# Mutating a minibinder against a SnoaL-like protein

The target, a SnoaL-like domain-containing protein from Actinosynnema: MSDNNGVALQTALAHFQAVQGRDMDAAAALTSEEVVLKAPTGESTGKAGLQGFWSRFLTHTTELRLLEAYGDDEGALLLQEATTTPDVVMTFAEHLTVTDGKITAATYVFDPRAFIAARAAEAQAAAKG

The starting 63-residue minibinder: EEEEEEEEEEEEGGVRIHRTSSPHVKKIFDRLKEAAEDKSPEEKADLLSAEGFRKIIKAARRQ

Computed backbone of the complex, before any changes:
């Protein structure tokens, strides 16, 4: 990997591509062992927490898109959009901090109510089976 | 005329990628976090859409 400008930006893009491709091992490899997750739905420390967050999110995601990305060698902001079942579109912003080529913090902003409501409706429909 | 065009802007599949300093990125993100705090549910739904996020980012980049 080159040490060109935007190491954190490049790391964030690689992480997005790994998640988009559902390669959770590749995504985890880009994070530090003590990566801190902060999201409206909860917080955690460690690879497993962030990996779990994305794995659960992707279970109900049909498409994940990158809208815009900003960053340099130390941090990045990614604006992402997802189409989730049952056909709910949600937009979220992601701020990443990168140290020594690994993501050390991932902080998210999104409206959790639409996500929670969509999951509750889907779970309720499945339970009626 | 001190605003400079993005030198490293790259479009791929409609995605815009910007080289932006970490302090500026943090400022933009803090503005987005503020949008999520102390707002009514209706305000959040509008602000936390693709259009809403882009408006906040655009405003923060020009400030």
């Amino acid at each position: 990997m080159s040490d060109n400008n935007g190491v954190a930006l490049q790391t964030a893009l690689a992480h997005f591509q790994a998640v988009q491709g559902r390669d959770m091992d590749a995504a985890a490899a880009l994070t530090s062992e003590e990566v801190v997750l902060k999201a409206p739905t909860g917080e955690s420390t460690g690879k497993a927490g962030l990996q779990g967050f994305w794995s659960r999110f992707l279970t109900h995601t049909t498409e994940l898109r990158l809208l815009e990305a900003y960053g340099d060698d130390e941090g990045a902001l990614l604006l992402q959009e997802a189409t989730t079942t049952p056909d709910v579109v949600m937009t979220f912003a992601e701020h990443l901090t990168v140290t020594d080529g690994k993501i050390t913090a991932a902080t998210y902003v999104f409206d959790p109510r639409a996500f929670i409501a969509a999951r509750a409706a889907e779970a309720q429909a499945a339970a009626k089976g | 005329e001190e605003e400079e065009e993005e030198e490293e802007e790259e479009e791929e599949g409609g995605v815009r990628i910007h080289r932006t300093s970490s302090p500026h990125v943090k400022k933009i993100f803090d503005r987005l976090k503020e949008a999520a705090e102390d707002k009514s549910p209706e305000e959040k739904a509008d602000l936390l859409s693709a259009e809403g996020f882009r408006k906040i980012i655009k405003a923060a980049r020009r400030q």

The site lies mainly on the target's β-sheet. Binder strand 1 pairs with the target strand carrying A69 and G71, while the binder's helices cover target Y70, L77, L79, A93 and V109 and reach D111 and R113.

All structures and outcomes here are computed, with no experimental measurement. Each trial mutates the reference, the best design so far, and only an improvement replaces it.

## Trial 1: V15->T + K26->R + F53->M

What happens with a hydroxyl at 15, a different base at 26 and a flexible chain at 53?

Result: The design is a better predicted binder and becomes the reference, with all three mutations. Loop residue T15 keeps valine's packing on target L66, adds L67 and hydrogen-bonds to the L66 backbone. In helix 3, M53 covers the same target residues as phenylalanine: L79, T91, F92 and V109. Position 26 still only grazes target H95. The hydrogen bond may help, but no mutation is tested alone.

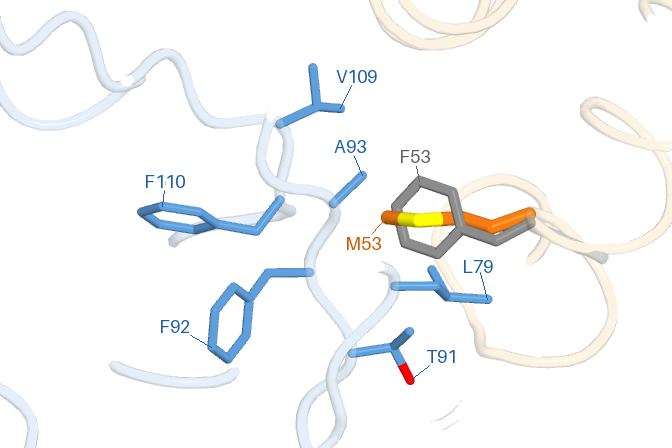
F53->M beside target L79, T91, F92 and V109, with the old side chain gray, the new one orange and target residues blue. In every panel, a dashed line is a polar contact in that particular model; some don't hold up in repeat predictions, and the text doesn't count them.

## Trial 2: M53->F + R54->K + Q63->R

How does the ring at 53 fare alongside lysine at 54 and arginine at 63?

Result: These mutations are predicted to weaken binding. F53 adds target A93 to its contacts, but K54 merely packs on target E68, where arginine makes a salt bridge. Position 63 stays off the interface. Losing the charge pair is a plausible cost.

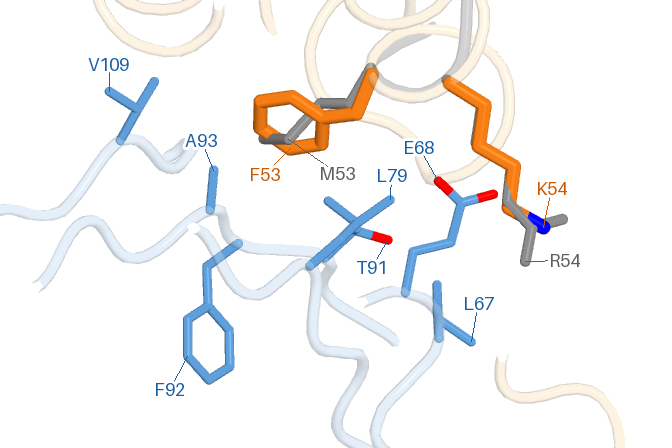
M53->F and R54->K near target E68, L79 and F92.

## Trial 3: V25->A + F29->T + I57->L

What follows from two smaller side chains in helix 1 and an isomer in helix 3?

Result: Binding is far less likely, by the model, and no reliable pose emerges. In the reference, V25 rests on target Y70, A76 and L77, F29 spans the sheet from L77 to V109, and I57 meets Y70. Shrinking the first two probably hollows out the hydrophobic center.

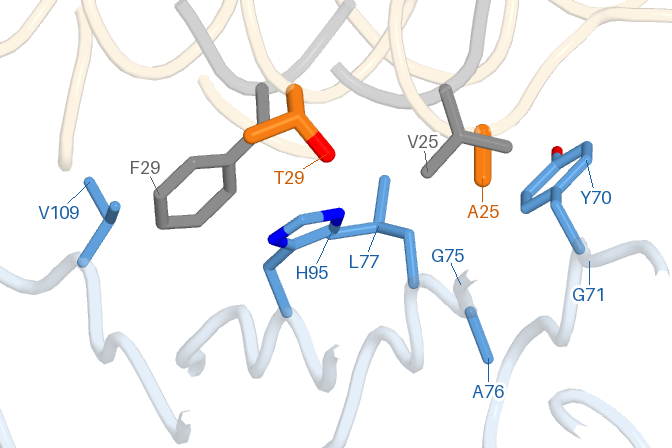
V25->A and F29->T near target Y70, L77 and H95.

## Trial 4: F29->N + L32->F + K44->R

Can the aromatic ring move from 29 to 32, with arginine at 44?

Result: This is a poorer predicted binder. N29 retains only target L77 and H95. F32 packs on target L77, A93 and V109, which leucine only brushes. R44 gains a salt bridge to target D111 but sits near the like-charged R113. The new contacts apparently cannot replace the broad face of F29.

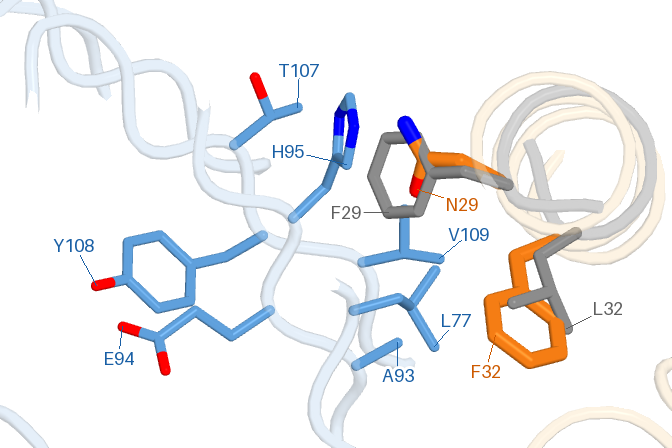
F29->N and L32->F over target L77, A93, H95 and V109.

## Trial 5: T20->K + S21->F + A45->I

What do larger residues do after strand 1 and in helix 2?

Result: Predicted binding weakens greatly. T20 packs on target Y70 and pairs with the backbone of G71 and D72, whereas neither K20 nor F21 holds a contact. Binder H18 also loses its bond to G71, and S22 its bond to D72. Although I45 reaches target R113, the frayed strand pairing likely matters more.

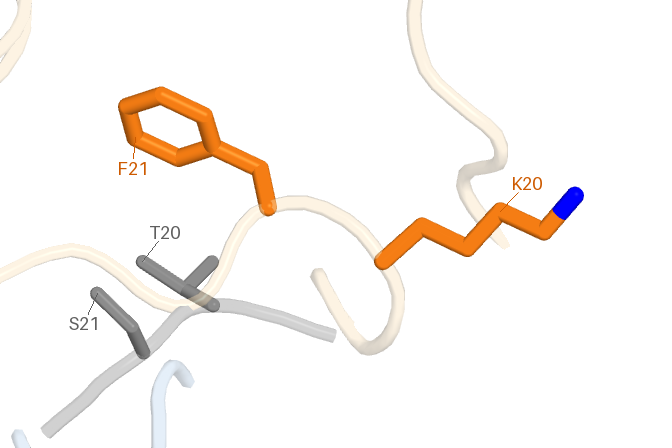
T20->K and S21->F, with the old binder laid onto the new pose and no target residue near enough to draw.

## Trial 6: L32->I + L48->F

How does the interface respond to these two leucine replacements?

Result: The variant is less likely to bind, by the model. I32 packs on target A93 and V109. In helix 2, F48 meets the same V109, F110 and D111 as leucine. Binder A50 stops packing on target T91, and M53 on V109, so the ring may displace its neighbors without covering anything new.

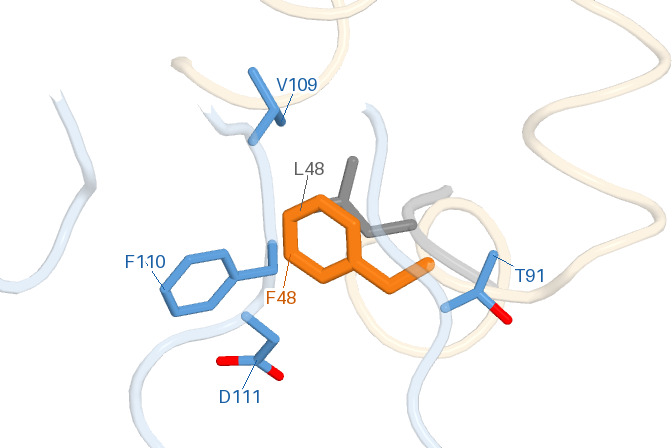
L48->F beside target V109, F110 and D111.

## Trial 7: K44->R + A45->D + S49->Q

What comes of rearranging polar groups in and after helix 2?

Result: A poorer predicted binder comes out. D45 forms a salt bridge with target R113 but also approaches the negative D111. R44 loses lysine's contact with D111, and position 49 still just skims target T91. With opposite charges so close together on the target, repulsion may offset the new bridge.

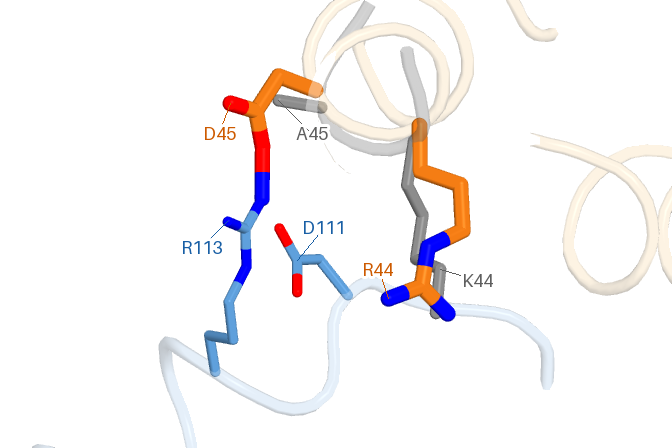
K44->R and A45->D with target D111 and R113.

## Trial 8: H18->V + R19->T + K44->R

What do β-branched residues do in strand 1, together with arginine at 44?

Result: Predicted binding is essentially unchanged, so the reference stays. Like histidine, V18 pairs with the backbone of target A69 and G71 and packs on Y70. T19 loses arginine's hydrogen bond to target N5, and R44 hardly reaches D111. Strand pairing uses main-chain atoms, which may explain the tolerance.

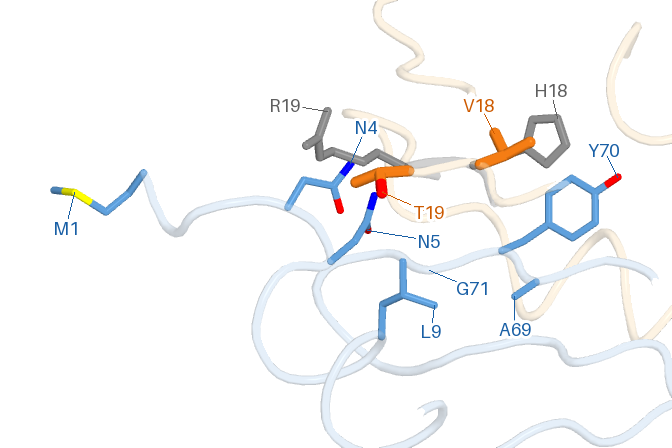
H18->V and R19->T near target N5, A69, Y70 and G71.

## Trial 9: G14->A + R26->D + L32->I

What is the effect of a methyl at 14, a charge reversal at 26 and isoleucine at 32?

Result: The design is about as likely to bind, by the model, and is not kept. Position 14 remains marginal at target L67. D26 hydrogen-bonds to target H95, and I32 packs on A93 and V109, while binder F29 loses Y108 and M53 loses V109. The tolerance of I32 here points toward F48 as the cost in trial 6.

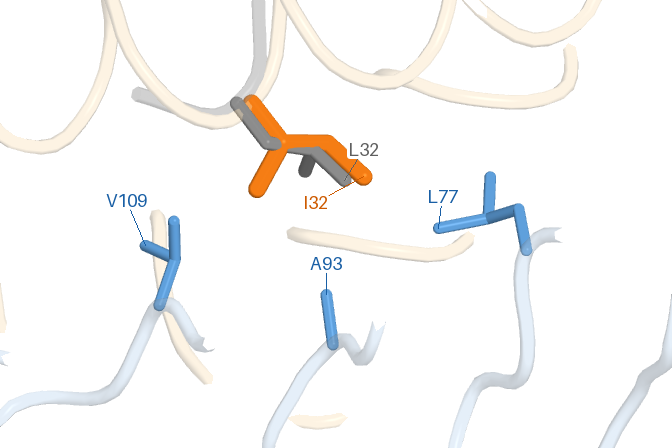
L32->I beside target L77, A93 and V109.

## Trial 10: T15->L + L32->F + R54->V

What if two polar positions turn hydrophobic and 32 turns aromatic?

Result: The combination is predicted to weaken binding sharply. L15 loses threonine's hydrogen bond and packing at target L66. V54 cannot make the salt bridge to target E68 and only grazes L79. F32 again covers target L77, A93 and V109, which seems poor compensation for two polar anchors.

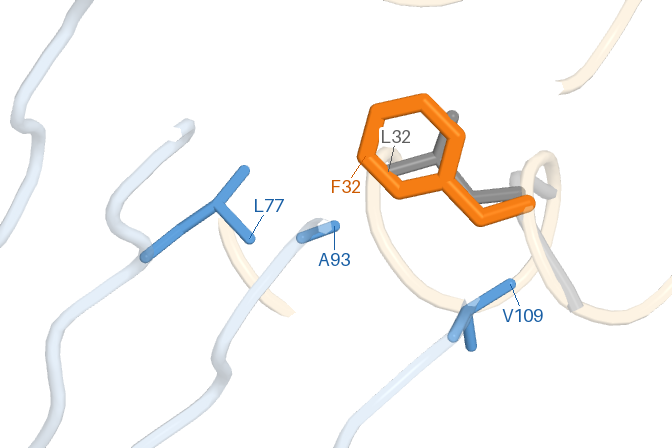
L32->F against target L77, A93 and V109.

## Trial 11: E12->P + H18->V + P41->Q

What happens when one proline arrives, another leaves, and 18 becomes valine?

Result: This design is more likely to bind, by the model, and all three mutations enter the reference. Loop residue 12 stays clear of the target, and V18 preserves the strand pairing. In helix 2, Q41 keeps proline's backbone bond to target R113 and adds a side-chain hydrogen bond. P12 might stiffen its loop and valine favors strands, but the source of the gain is unresolved.

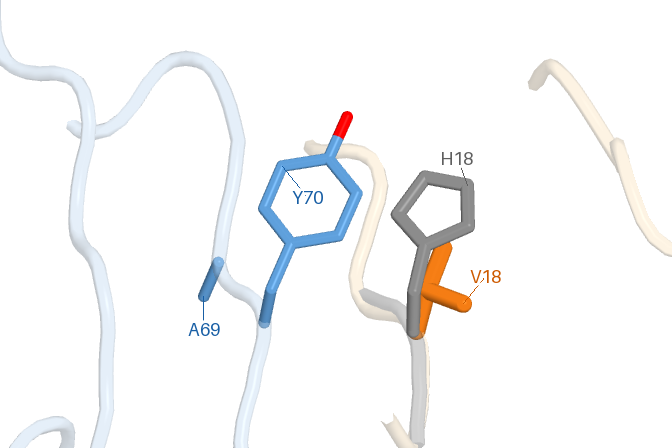
H18->V beside target A69 and Y70.

## Trial 12: I28->L + A45->Y

How do leucine in helix 1 and tyrosine in helix 2 compare with the reference?

Result: They give a poorer predicted binder. L28 adds target Y70 to isoleucine's contact with L77. Y45 packs on target D111 and R113, which alanine scarcely reaches. However, binder Q41 loses its side-chain bond to R113 and I57 leaves target L79, suggesting that the added packing disturbs the existing fit.

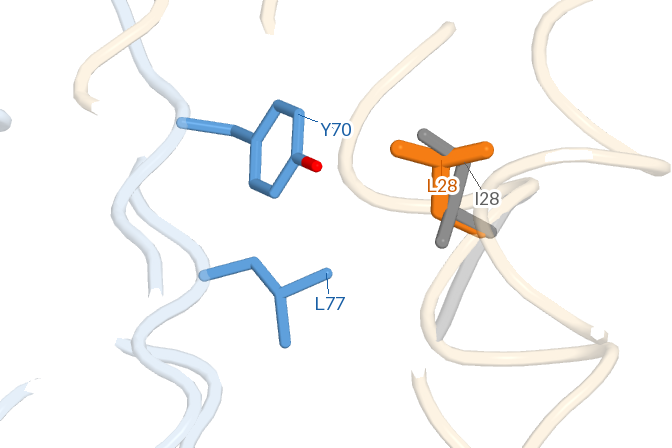
I28->L beside target Y70 and L77.

## Trial 13: F29->H + A50->L + R61->E

What follows from a polar ring at 29 and two mutations in helix 3?

Result: The variant is much less likely to bind, by the model. H29 keeps only target H95 and T107, abandoning L77, A93, Y108 and V109. L50 reaches target L67 but lacks alanine's backbone bond to T91, and E61 largely loses arginine's contact with Y70. As in trial 4, a polar residue at 29 appears ill suited to this greasy patch.

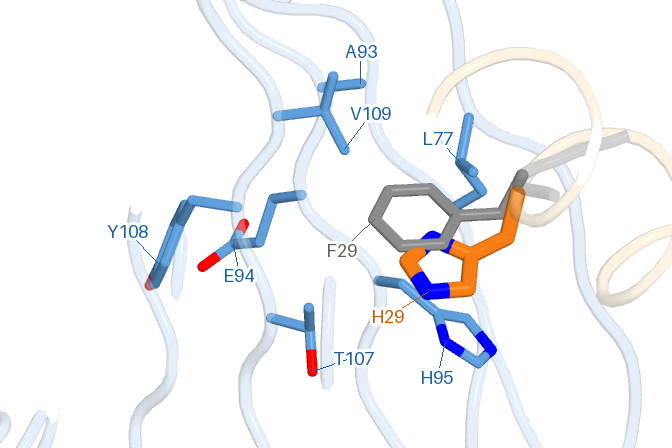
F29->H over target L77, A93, H95 and V109.

## Trial 14: R26->G + L32->F + Q41->E

How do glycine and phenylalanine in helix 1 combine with an acid at 41?

Result: Predicted binding falls steeply. E41 makes a salt bridge with target R113 and F32 spreads onto A93 and V109, yet binder M53 loses T91 and V109. The ring may crowd M53, and G26, which touches no target residue, may destabilize its helix.

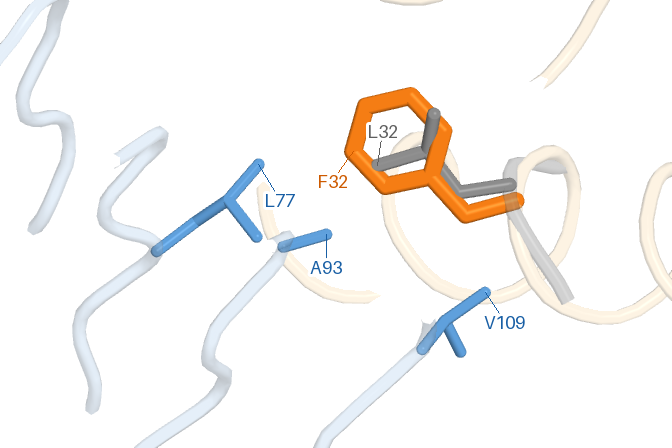
L32->F near target L77, A93 and V109.

## Trial 15: R19->T + L32->F + L47->A

What does the same ring do when 19 and 47 are shortened?

Result: This is a far poorer predicted binder. T19 loses arginine's hydrogen bond to the target N4 backbone, and 47 has no steady contact before or after. F32 packs as before, and binder M53 again loses target T91 and V109. Since T19 is tolerated in trial 8, the repeated shift casts suspicion on F32.

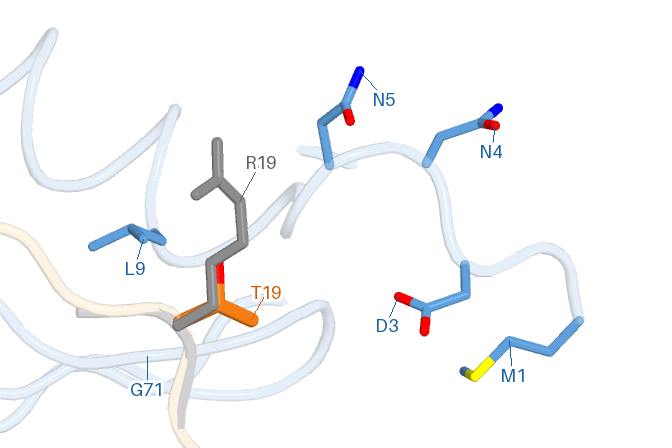
R19->T near target N4, N5, L9 and G71.

## Trial 16: T15->I + K33->W + I57->E

What comes of isoleucine at 15, tryptophan at 33 and an acid at 57?

Result: Binding becomes much less likely, by the model, with no dependable pose. I15 lacks the hydroxyl that bonds to target L66, W33 adds bulk where lysine meets V109, and E57 puts a charge where isoleucine packs on Y70 and L79. Any of these could be responsible.

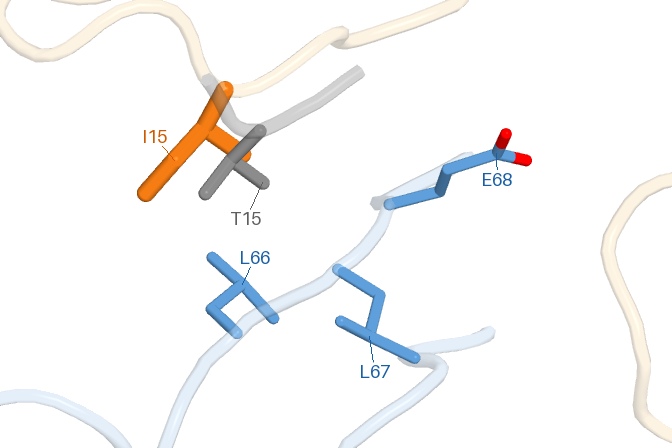
T15->I beside target L66, L67 and E68.

## Trial 17: L48->V + M53->H + I57->F

How does the binder fare with a shorter 48 and two rings in helix 3?

Result: A large weakening of binding is predicted, and the model cannot place the binder confidently. In the reference, L48 touches target D111, while M53 and I57 both pack on L79. Polar histidine and bulky phenylalanine may fit that surface badly, though their effects cannot be separated.

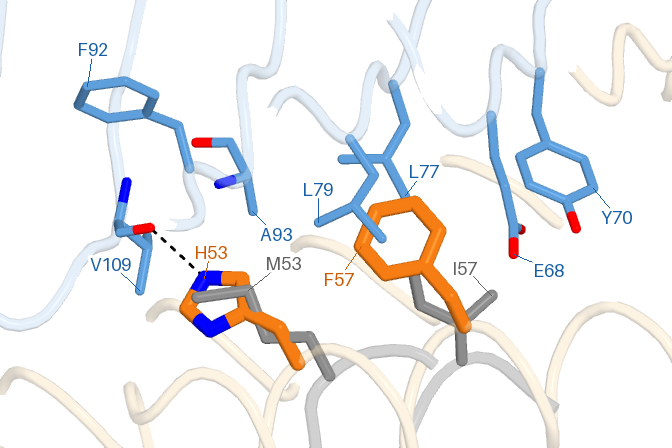
M53->H and I57->F near target Y70, L79 and F92.

## Trial 18: Q41->P + L47->A

What happens if proline returns to 41 while 47 becomes alanine?

Result: The pair is predicted to strengthen binding and is carried into the reference. P41 keeps just the backbone bond to target R113, so glutamine's extra bond appears dispensable. A47 makes no steady contact, but binder L48 regains target V109 and T20 regains Y70. Helix 2 may sit more favorably, though the contacts do not show which mutation is responsible.

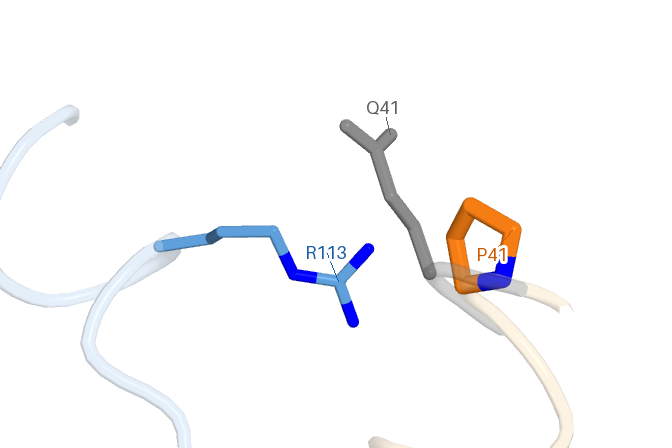
Q41->P beside target R113.

## Trial 19: R16->A + R54->I

What is the effect of replacing the two arginines beside target E68?

Result: The design is less likely to bind, by the model. A16 loses the backbone pairing with target L67 and A69 and the packing on E68. I54 trades the E68 salt bridge for contact with L79. The pose shifts and binder V18 loses its bond to target G71, suggesting that the arginines help hold the strand in place.

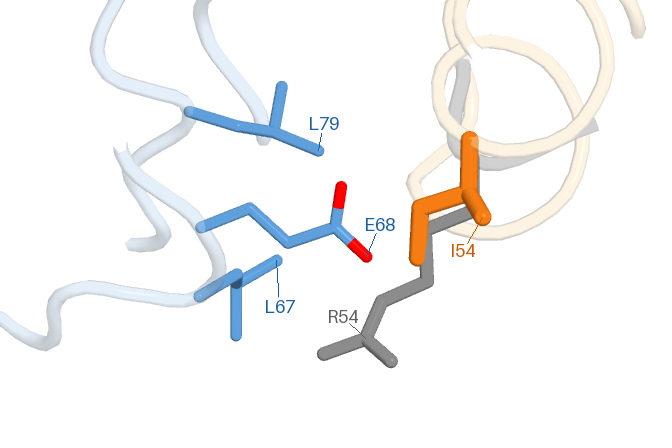
R54->I near target L67, E68 and L79.

## The final design

The best design comes from trial 18 and is a far better predicted binder than the start, with a confidently modelled interface. It carries E12->P + V15->T + H18->V + K26->R + L47->A + F53->M.

Its sequence: EEEEEEEEEEEPGGTRIVRTSSPHVRKIFDRLKEAAEDKSPEEKADALSAEGMRKIIKAARRQ

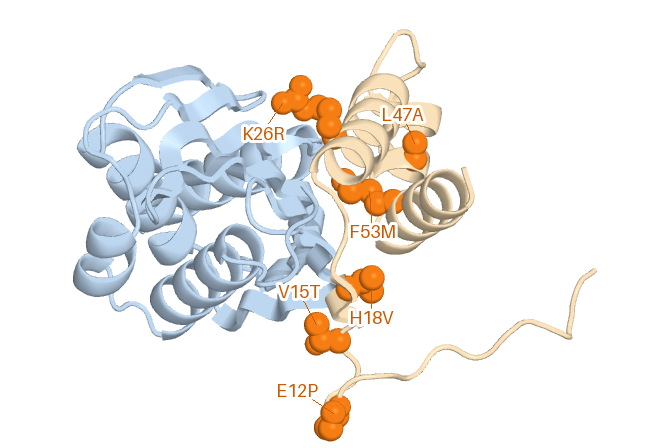
The whole final complex, target pale blue and binder pale orange, with side chains that differ from the start as orange spheres.

## What this target wants from a binder

The predictions favor unbroken backbone pairing between binder residues 16 to 20 and target L67 to D72, flanked by threonines at 15 and 20. Position 18 accepts valine or histidine. Near target E68, they favor arginine at binder 16 and 54, the latter making a salt bridge.

Over the sheet, they favor a hydrophobic set: phenylalanine at binder 29, supported by V25, I28, L48, M53 and I57, with leucine or isoleucine at 32. At target R113, a backbone bond from binder 41 appears sufficient.

Most of these preferences are inferred from combined mutations. The predictions disfavor designs with small or polar residues at 29, added rings at 32 or 48, an acid beside target D111, or larger residues at 20 and 21.